Biochemist: A tryptophan stands out on this mostly helical site, alongside two phenylalanines and several acidic side chains. The target is a pentatricopeptide repeat-containing protein from Zostera marina, possibly one domain of it, and the binder is a nanobody.

The target sequence is: MPKDNVVSWNVIISGYVSNGVYFKAIDIFWRMRDSGVQPDIISFASILSACSQFTVLEQGREIHSYISNHKLESSEVIMGALLDMYAKCGAVEEARHVFYRLQVRDIVSWTSMIMAYRVQVCNLWSSRTNAREYLHYLGVSA

The starting nanobody is: DVQLVESGGGLVQPGGSLRLSCAASESSISPYAIAWYRQGPGEQRELVAVINSQGRAIYADSVKGRFTISRDNAKNMVYLLMSNLRPEDTAVYYCNRLNRSPWGQGTQVTVSS

The two are predicted to dock like this:
């Protein structure tokens, strides 16, 4: 069990993410925090990837709140990971907010925004009761 | 904070079944992934199943094929159907938002051999 340093915790978290066991990565991340070990950029990138891959939007929002409370939103690596997480979860408004806070909006970040809209459309389309919302959304896009 | 209350535990014979319930009284659980954890005597709390907001479920290897997690957002409930129970499944079971305070009191499941 990792004890004293973020590197040991990151090896375990990254290992679970690489093996597709995303829920354990998320569980271990909070255990690291509860043990008093501060997450670093690698920790956040890994956990946001896990949230993205497991589509756990609300847990991703909690990670975002933790990032904000520790004033880490100046990191382009973390902000890029947040954008990707929101985009893959279809959270267009949060993705847009992160996108416009980036210092540099490159092809990767623009691609993420397109992904966000695509995922949102797919979610609406897979629900027959939401087809009318899709048409309304296109009509009122800001 | 989302307050979750566990119920449905009890004493059961090996090979038996139980359905645990996870209820939220004041907040909707629909936007959250909900996990079931268990803590056996002298053991650390371990994650056994998780269901995301869209209904995708993942299980620990020790319970695959025997446990089924499900959700009913209209009733604001998450369930854990436990089948083919074994003595090593004896534990206090908790539902939670992936290792986040507050924790409920849990529900005791005892599988007597």
């Amino acid at each position: 069990m990792p004890k004293d340093n973020v590197v040991s915790w990151n090896v375990i978290i990254s290992g679970y993410v690489s093996n597709g066991v995303y829920f354990k990565a998320i569980d271990i991340f909070w255990r690291m925090r509860d043990s008093g070990v501060q997450p670093d950029i690698i920790s956040f990138a890994s956990i946001l990837s896990a949230c993205s891959q497991f589509t756990v939007l609300e847990q991703g929002r909690e990670i975002h709140s933790y990032i904000s409370n520790h004033k880490l939103e100046s990191s382009e690596v973390i902000m890029g990971a947040l954008l990707d997480m929101y985009a893959k979860c279809g959270a267009v408004e949060e993705a847009r907010h992160v996108f416009y806070r980036l210092q540099v909006r490159d092809i990767v970040s623009w691609t993420s925004m397109i992904m966000a809209y695509r995922v949102q459309v797919c979610n609406l389309w897979s629900s027959r009761t939401n087809a009318r919302e899709y048409l309304h959304y296109l009509g009122v896009s800001a | 904070d989302v307050q979750l209350v566990e119920s449905g535990g009890g004493l059961v014979q090996p090979g038996g079944s139980l359905r645990l319930s996870c209820a939220a009284s004041e907040s909707s659980i629909s936007p959250y992934a909900i996990a079931w954890y268990r803590q056996g005597p002298g053991e650390q709390r371990e994650l056994v199943a998780v269901i995301n907001s869209q209904g995708r479920a993942i299980y620990a290897d020790s319970v695959k094929g025997r446990f089924t997690i499900s959700r009913d957002n209209a009733k604001n409930m998450v369930y854990l159907l436990m089948s083919n129970l074994r003595p090593e499944d004896t534990a206090v079971y908790y539902c939670n938002r992936l290792n986040r305070s507050p924790w409920g009191q849990g529900t005791q499941v005892t599988v007597s051999s």

How do they meet?

Structural biologist: All the structures and binding effects here come from computational prediction, not from laboratory measurement. Numbering runs sequentially along each chain, without an antibody scheme. The nanobody's L47, V50 and I58 cover the target's F23 and F54, CDR1 lies by V56, E58 and Q59, and CDR3 reaches I26, W30, Q59 and E62. Each variant is made from the template, meaning the best design so far.

Biochemist: What does Q54K do in the nanobody's CDR2?

Structural biologist: Predicted binding is about the same, so the template stays. Glutamine and lysine both only graze the target's T55, which probably leaves the added charge little to act on.

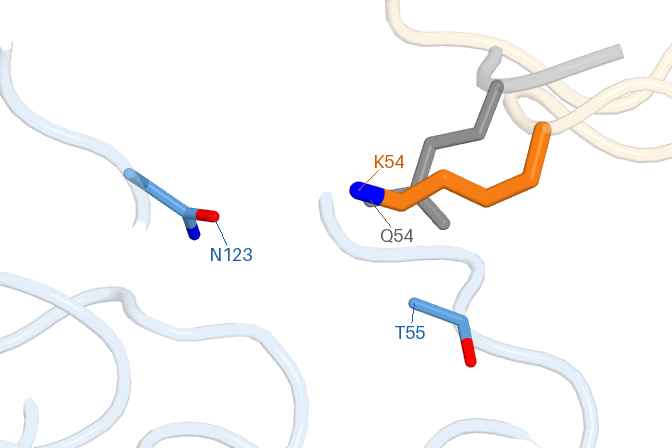
Q54K beside target T55 and N123, with the old side chain in gray, the new one in orange and target residues in blue. Each close-up shows one of several predicted models, with close polar atoms joined by dashes; the description keeps to bonds found in a majority of the models.

Biochemist: And I29L, in CDR1?

Structural biologist: It scores level with the template and is not kept. Neither isoleucine nor leucine makes a consistent contact with the target from this position.

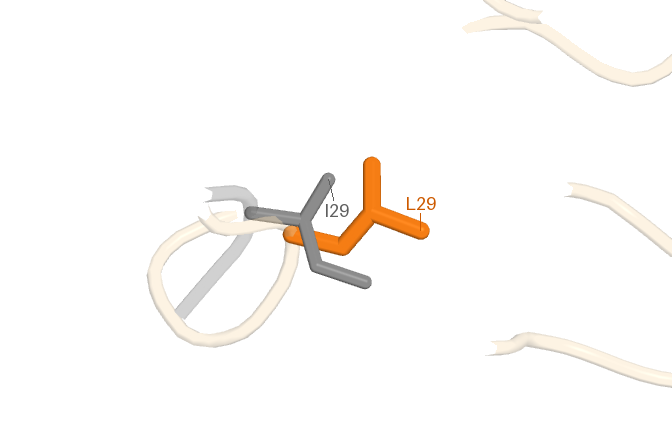
I29L, with no target residue near enough to be drawn.

Biochemist: What about L98Y, in CDR3?

Structural biologist: That variant is predicted to bind worse. Leucine rests against the target's I26 and Q59, whereas the tyrosine variant has no reliable placement. The larger ring may not fit there, but that is an inference.

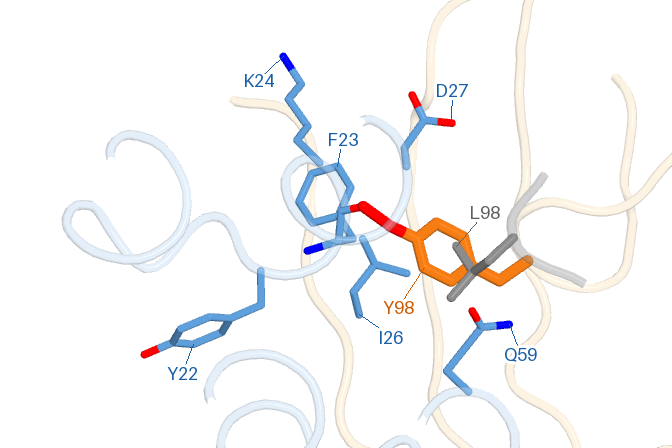
L98Y among target residues including F23, I26, D27 and Q59.

Biochemist: How does N52M fare in CDR2?

Structural biologist: Predicted affinity is lower. Asparagine lies against the target's F54 and hydrogen-bonds to its backbone. With methionine, the binding geometry is too uncertain to describe, so either the extra length or the loss of the polar group could be responsible.

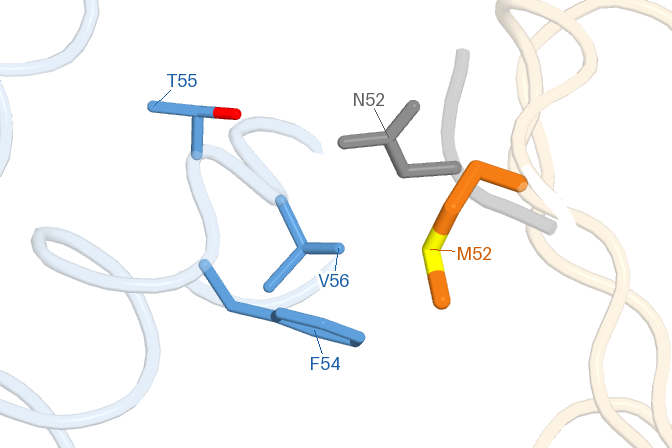
N52M with target F54, T55 and V56.

Biochemist: And N52T at the same position?

Structural biologist: It is predicted to be tolerated, without a gain, so asparagine stays. Threonine still touches the target's F54 but lacks the hydrogen bond, while the nanobody's R97 gains a backbone hydrogen bond to target Q59. The bond to F54 therefore seems replaceable, which suggests that methionine's problem is its length.

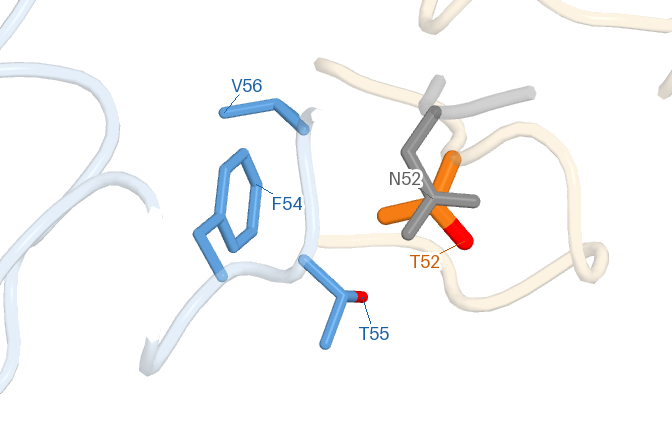
N52T with target F54, T55 and V56.

Biochemist: Back in CDR1, what happens with A33H?

Structural biologist: It scores below the template. Alanine sits against the target's V56, and its backbone hydrogen-bonds to Q59. The histidine variant cannot be placed with confidence, perhaps because a ring needs more room than this close approach allows.

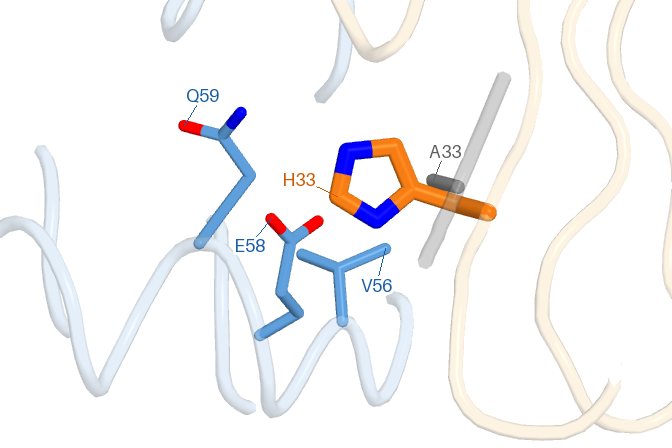
A33H near target V56, E58 and Q59.

Biochemist: What about its neighbour, with Y32F?

Structural biologist: Predicted affinity is essentially unchanged, and tyrosine stays. Both rings lean on the target's E58, so the hydroxyl appears to add little.

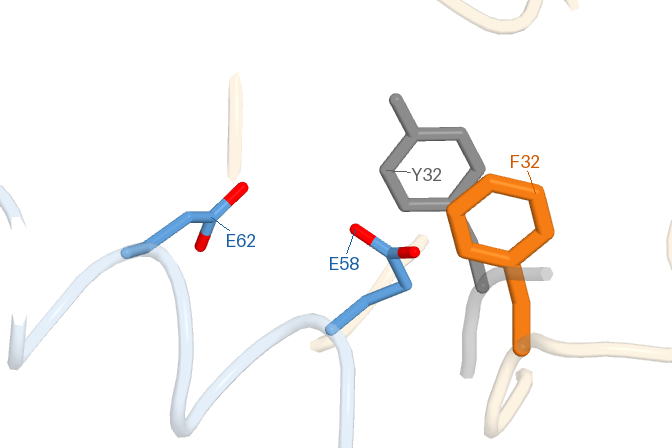
Y32F with target E58 and E62.

Biochemist: What does Q54N give?

Structural biologist: It is predicted to be neutral and is not carried forward. The shorter amide brushes the target's T55 just as glutamine does. Together with the lysine result, this suggests a peripheral position that accepts various polar side chains.

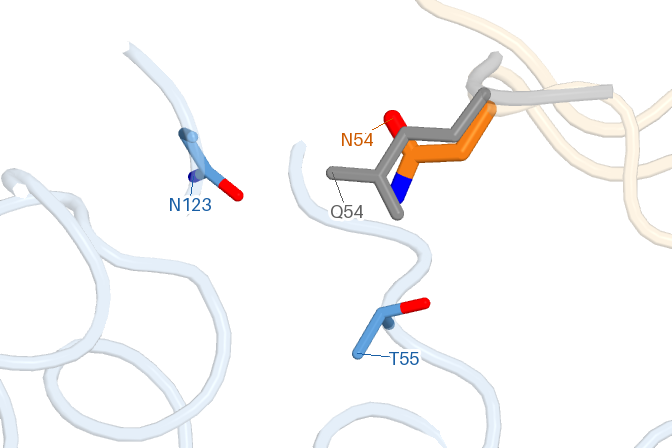
Q54N beside target T55 and N123.

Biochemist: And A33M?

Structural biologist: Predicted binding is weaker. Alanine's contacts with target V56 and Q59 give way to an uncertain arrangement. Since flexible, nonpolar methionine and the more polar histidine both lose out, size is the likeliest shared cause.

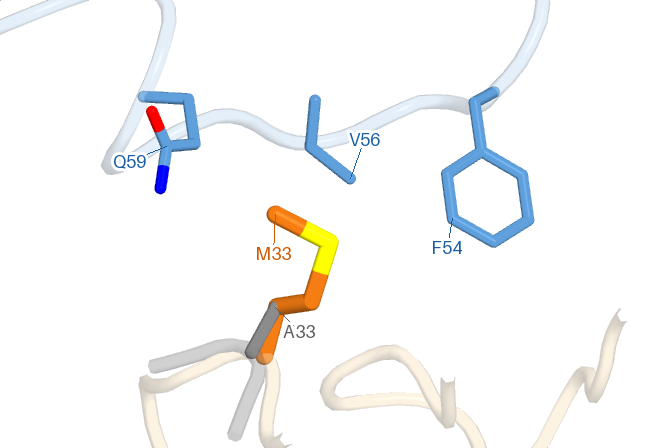
A33M near target F54, V56 and Q59.

Biochemist: How does L98I compare with the template?

Structural biologist: The two score about alike, so leucine remains. Isoleucine keeps the contact with the target's I26, though not the one with Q59. Set beside the tyrosine result, this suggests that a medium-sized aliphatic residue suits the spot, whichever way it branches.

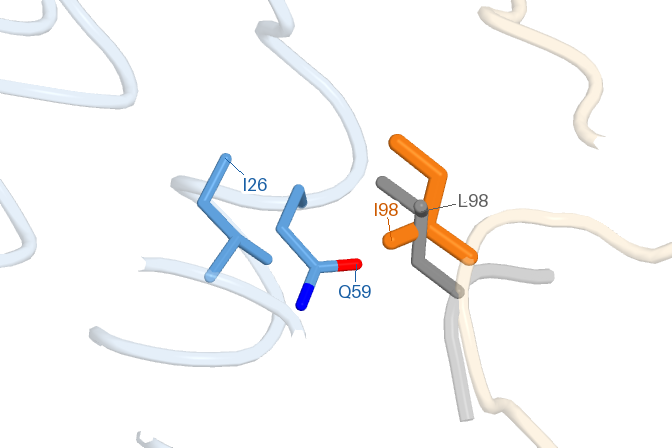
L98I with target I26 and Q59.

Biochemist: What happens with P31K, in CDR1?

Structural biologist: It is predicted to bind better and becomes the template. Proline hardly reaches the target's E58, but lysine settles against it, and the two residues form a hydrogen bond between their backbones. Proline has no backbone NH and restricts a loop's shape, so removing it may be what permits that bond. A positive charge near glutamate could also help, although no salt bridge appears.

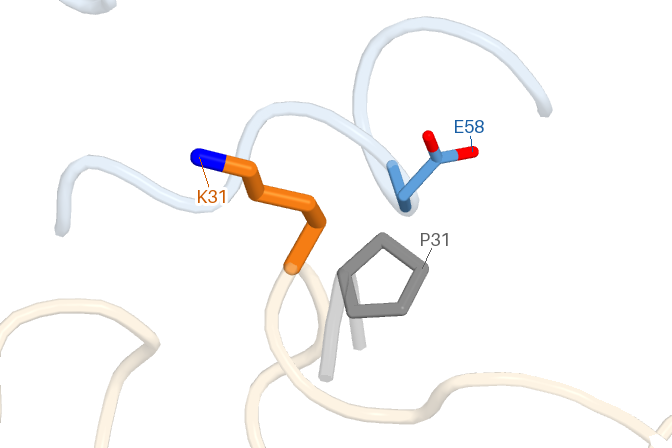
P31K beside target E58.

Biochemist: With K31 in place, what does S53K do in CDR2?

Structural biologist: The mutation is predicted to be damaging. In this template, serine hydrogen-bonds to the backbone of target T55. Lysine loses that bond and only skims T55 and L57, and the backbone bond from the nanobody's A33 to target Q59 also disappears. A short hydroxyl side chain seems better matched to a backbone so close by.

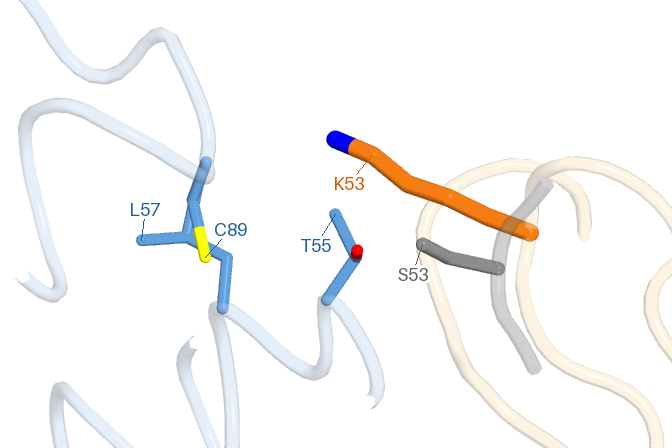
S53K with target T55, L57 and C89.

Biochemist: And N99L, in CDR3?

Structural biologist: Predicted affinity is lower than for the P31K template. There, asparagine hydrogen-bonds to the backbone of target D27 and lies against D27 and R31. Leucine is similar in size, but its side chain cannot make hydrogen bonds, and the variant has no dependable placement. These charged surroundings probably favor a polar residue.

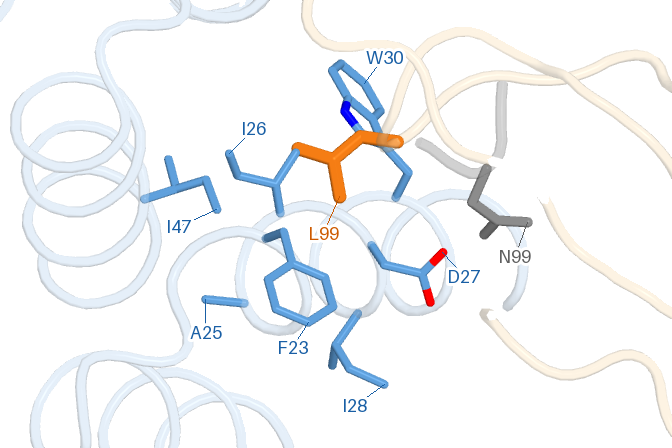
N99L laid onto the earlier design's pose, with target residues including I26, D27 and W30.

Biochemist: What about I58G, in CDR2?

Structural biologist: Predicted binding is far stronger, making P31K/I58G the template. Isoleucine presses on the target's F23 and F54, while glycine scarcely touches them, so the local contacts alone do not explain the gain.

Elsewhere, the nanobody's L47 gains contact with target D27, L98 gains a backbone hydrogen bond to Q59, and N99 trades its hydrogen bond and packing at D27 for contact with W30. The backbone bond from the nanobody's A33 to Q59 is lost. My inference is that isoleucine acts as a wedge, and removing it lets the nanobody settle differently across the site.

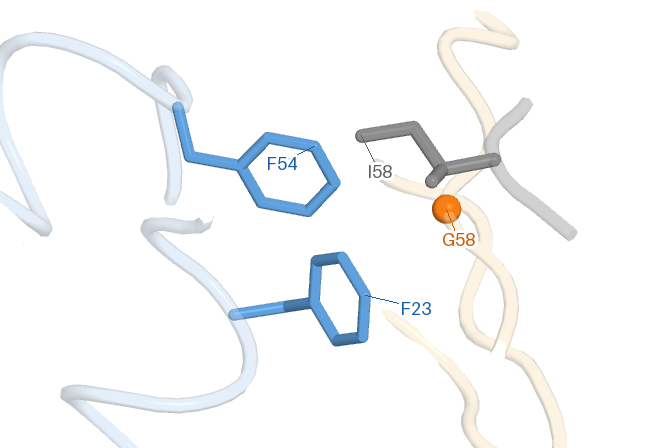
I58G facing target F23 and F54.

Biochemist: On that template, how does R56S fare in CDR2?

Structural biologist: There is no appreciable change in predicted binding, and arginine is retained. It hydrogen-bonds to the backbone of target Q53 and lies along F54, whereas serine merely brushes F54. Those arginine contacts look useful, yet apparently contribute little overall.

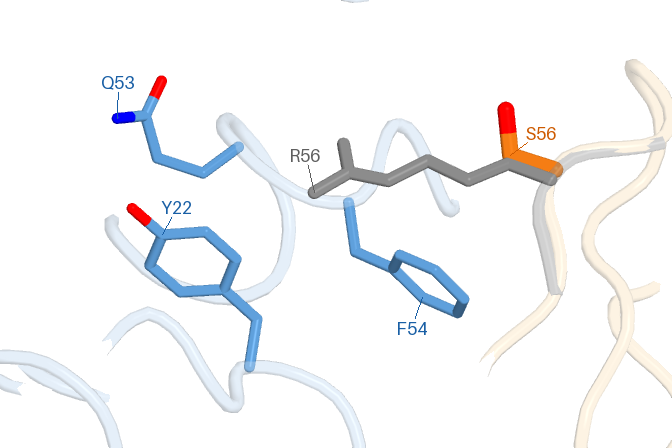
R56S with target Y22, Q53 and F54.

Biochemist: And G58T?

Structural biologist: It scores far below the template, so glycine stays. Threonine makes firm contact with the target's F23, which glycine only grazes, and part of the earlier arrangement returns: the nanobody's A33 bonds to Q59 again, and N99 goes back to D27. Meanwhile, the nanobody's R97 and L98 lose their backbone hydrogen bonds to Q59, and R100 no longer rests against E62. Threonine and isoleucine both branch at the beta carbon, so they may obstruct the same settling.

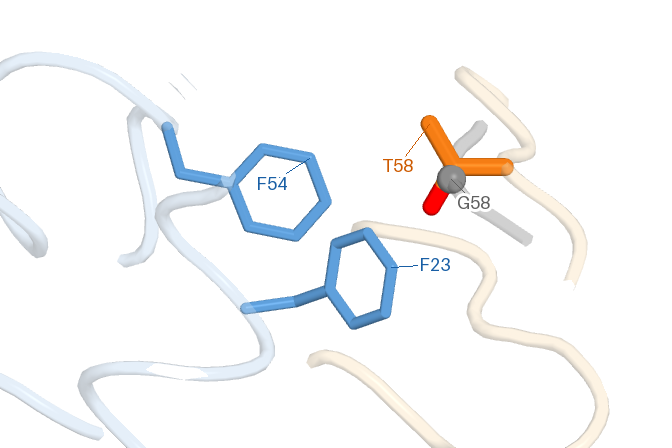
G58T facing target F23 and F54.

Biochemist: Which design comes out best overall?

Structural biologist: P31K/I58G, which is predicted to bind far better than the starting nanobody, with a confidently modelled interface.

Its sequence is: DVQLVESGGGLVQPGGSLRLSCAASESSISKYAIAWYRQGPGEQRELVAVINSQGRAGYADSVKGRFTISRDNAKNMVYLLMSNLRPEDTAVYYCNRLNRSPWGQGTQVTVSS

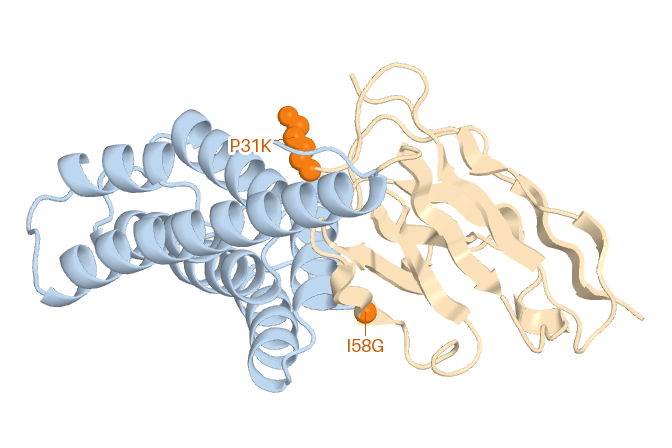
The whole final complex, with the target in pale blue, the nanobody in pale orange and the changes from the start, P31K/I58G, as orange spheres.

Biochemist: So what does this target want from a binder?

Structural biologist: The predictions favor covering the target's F23 and F54 with the nanobody's hydrophobic L47 and V50 while leaving room at position 58, where glycine does far better than isoleucine or threonine. In that arrangement, CDR3 holds target Q59 through the backbones of R97 and L98, forms salt bridges to E62 through R97 and R100, and meets W30 with N99 and R100. From the framework, Y37 hydrogen-bonds to target D27, and the R45 backbone to target R31. The roles of Y37, R45, L47, V50, R97 and R100 rest on modelled contacts alone, since no variant changes them.

Beside target E58, the predictions prefer lysine to proline at nanobody position 31 and accept either tyrosine or phenylalanine at 32. They also favor a small alanine at 33, a compact asparagine or threonine at 52, serine at 53, leucine or isoleucine at 98, and a polar asparagine at 99, though these comparisons all precede I58G. Positions 29, 54 and 56 tolerate the replacements tried.

What they disfavor is bulk at 33, a long side chain at 52 or 53, tyrosine at 98, leucine at 99 and, most strongly, a beta-branched residue at 58 facing the target's phenylalanines.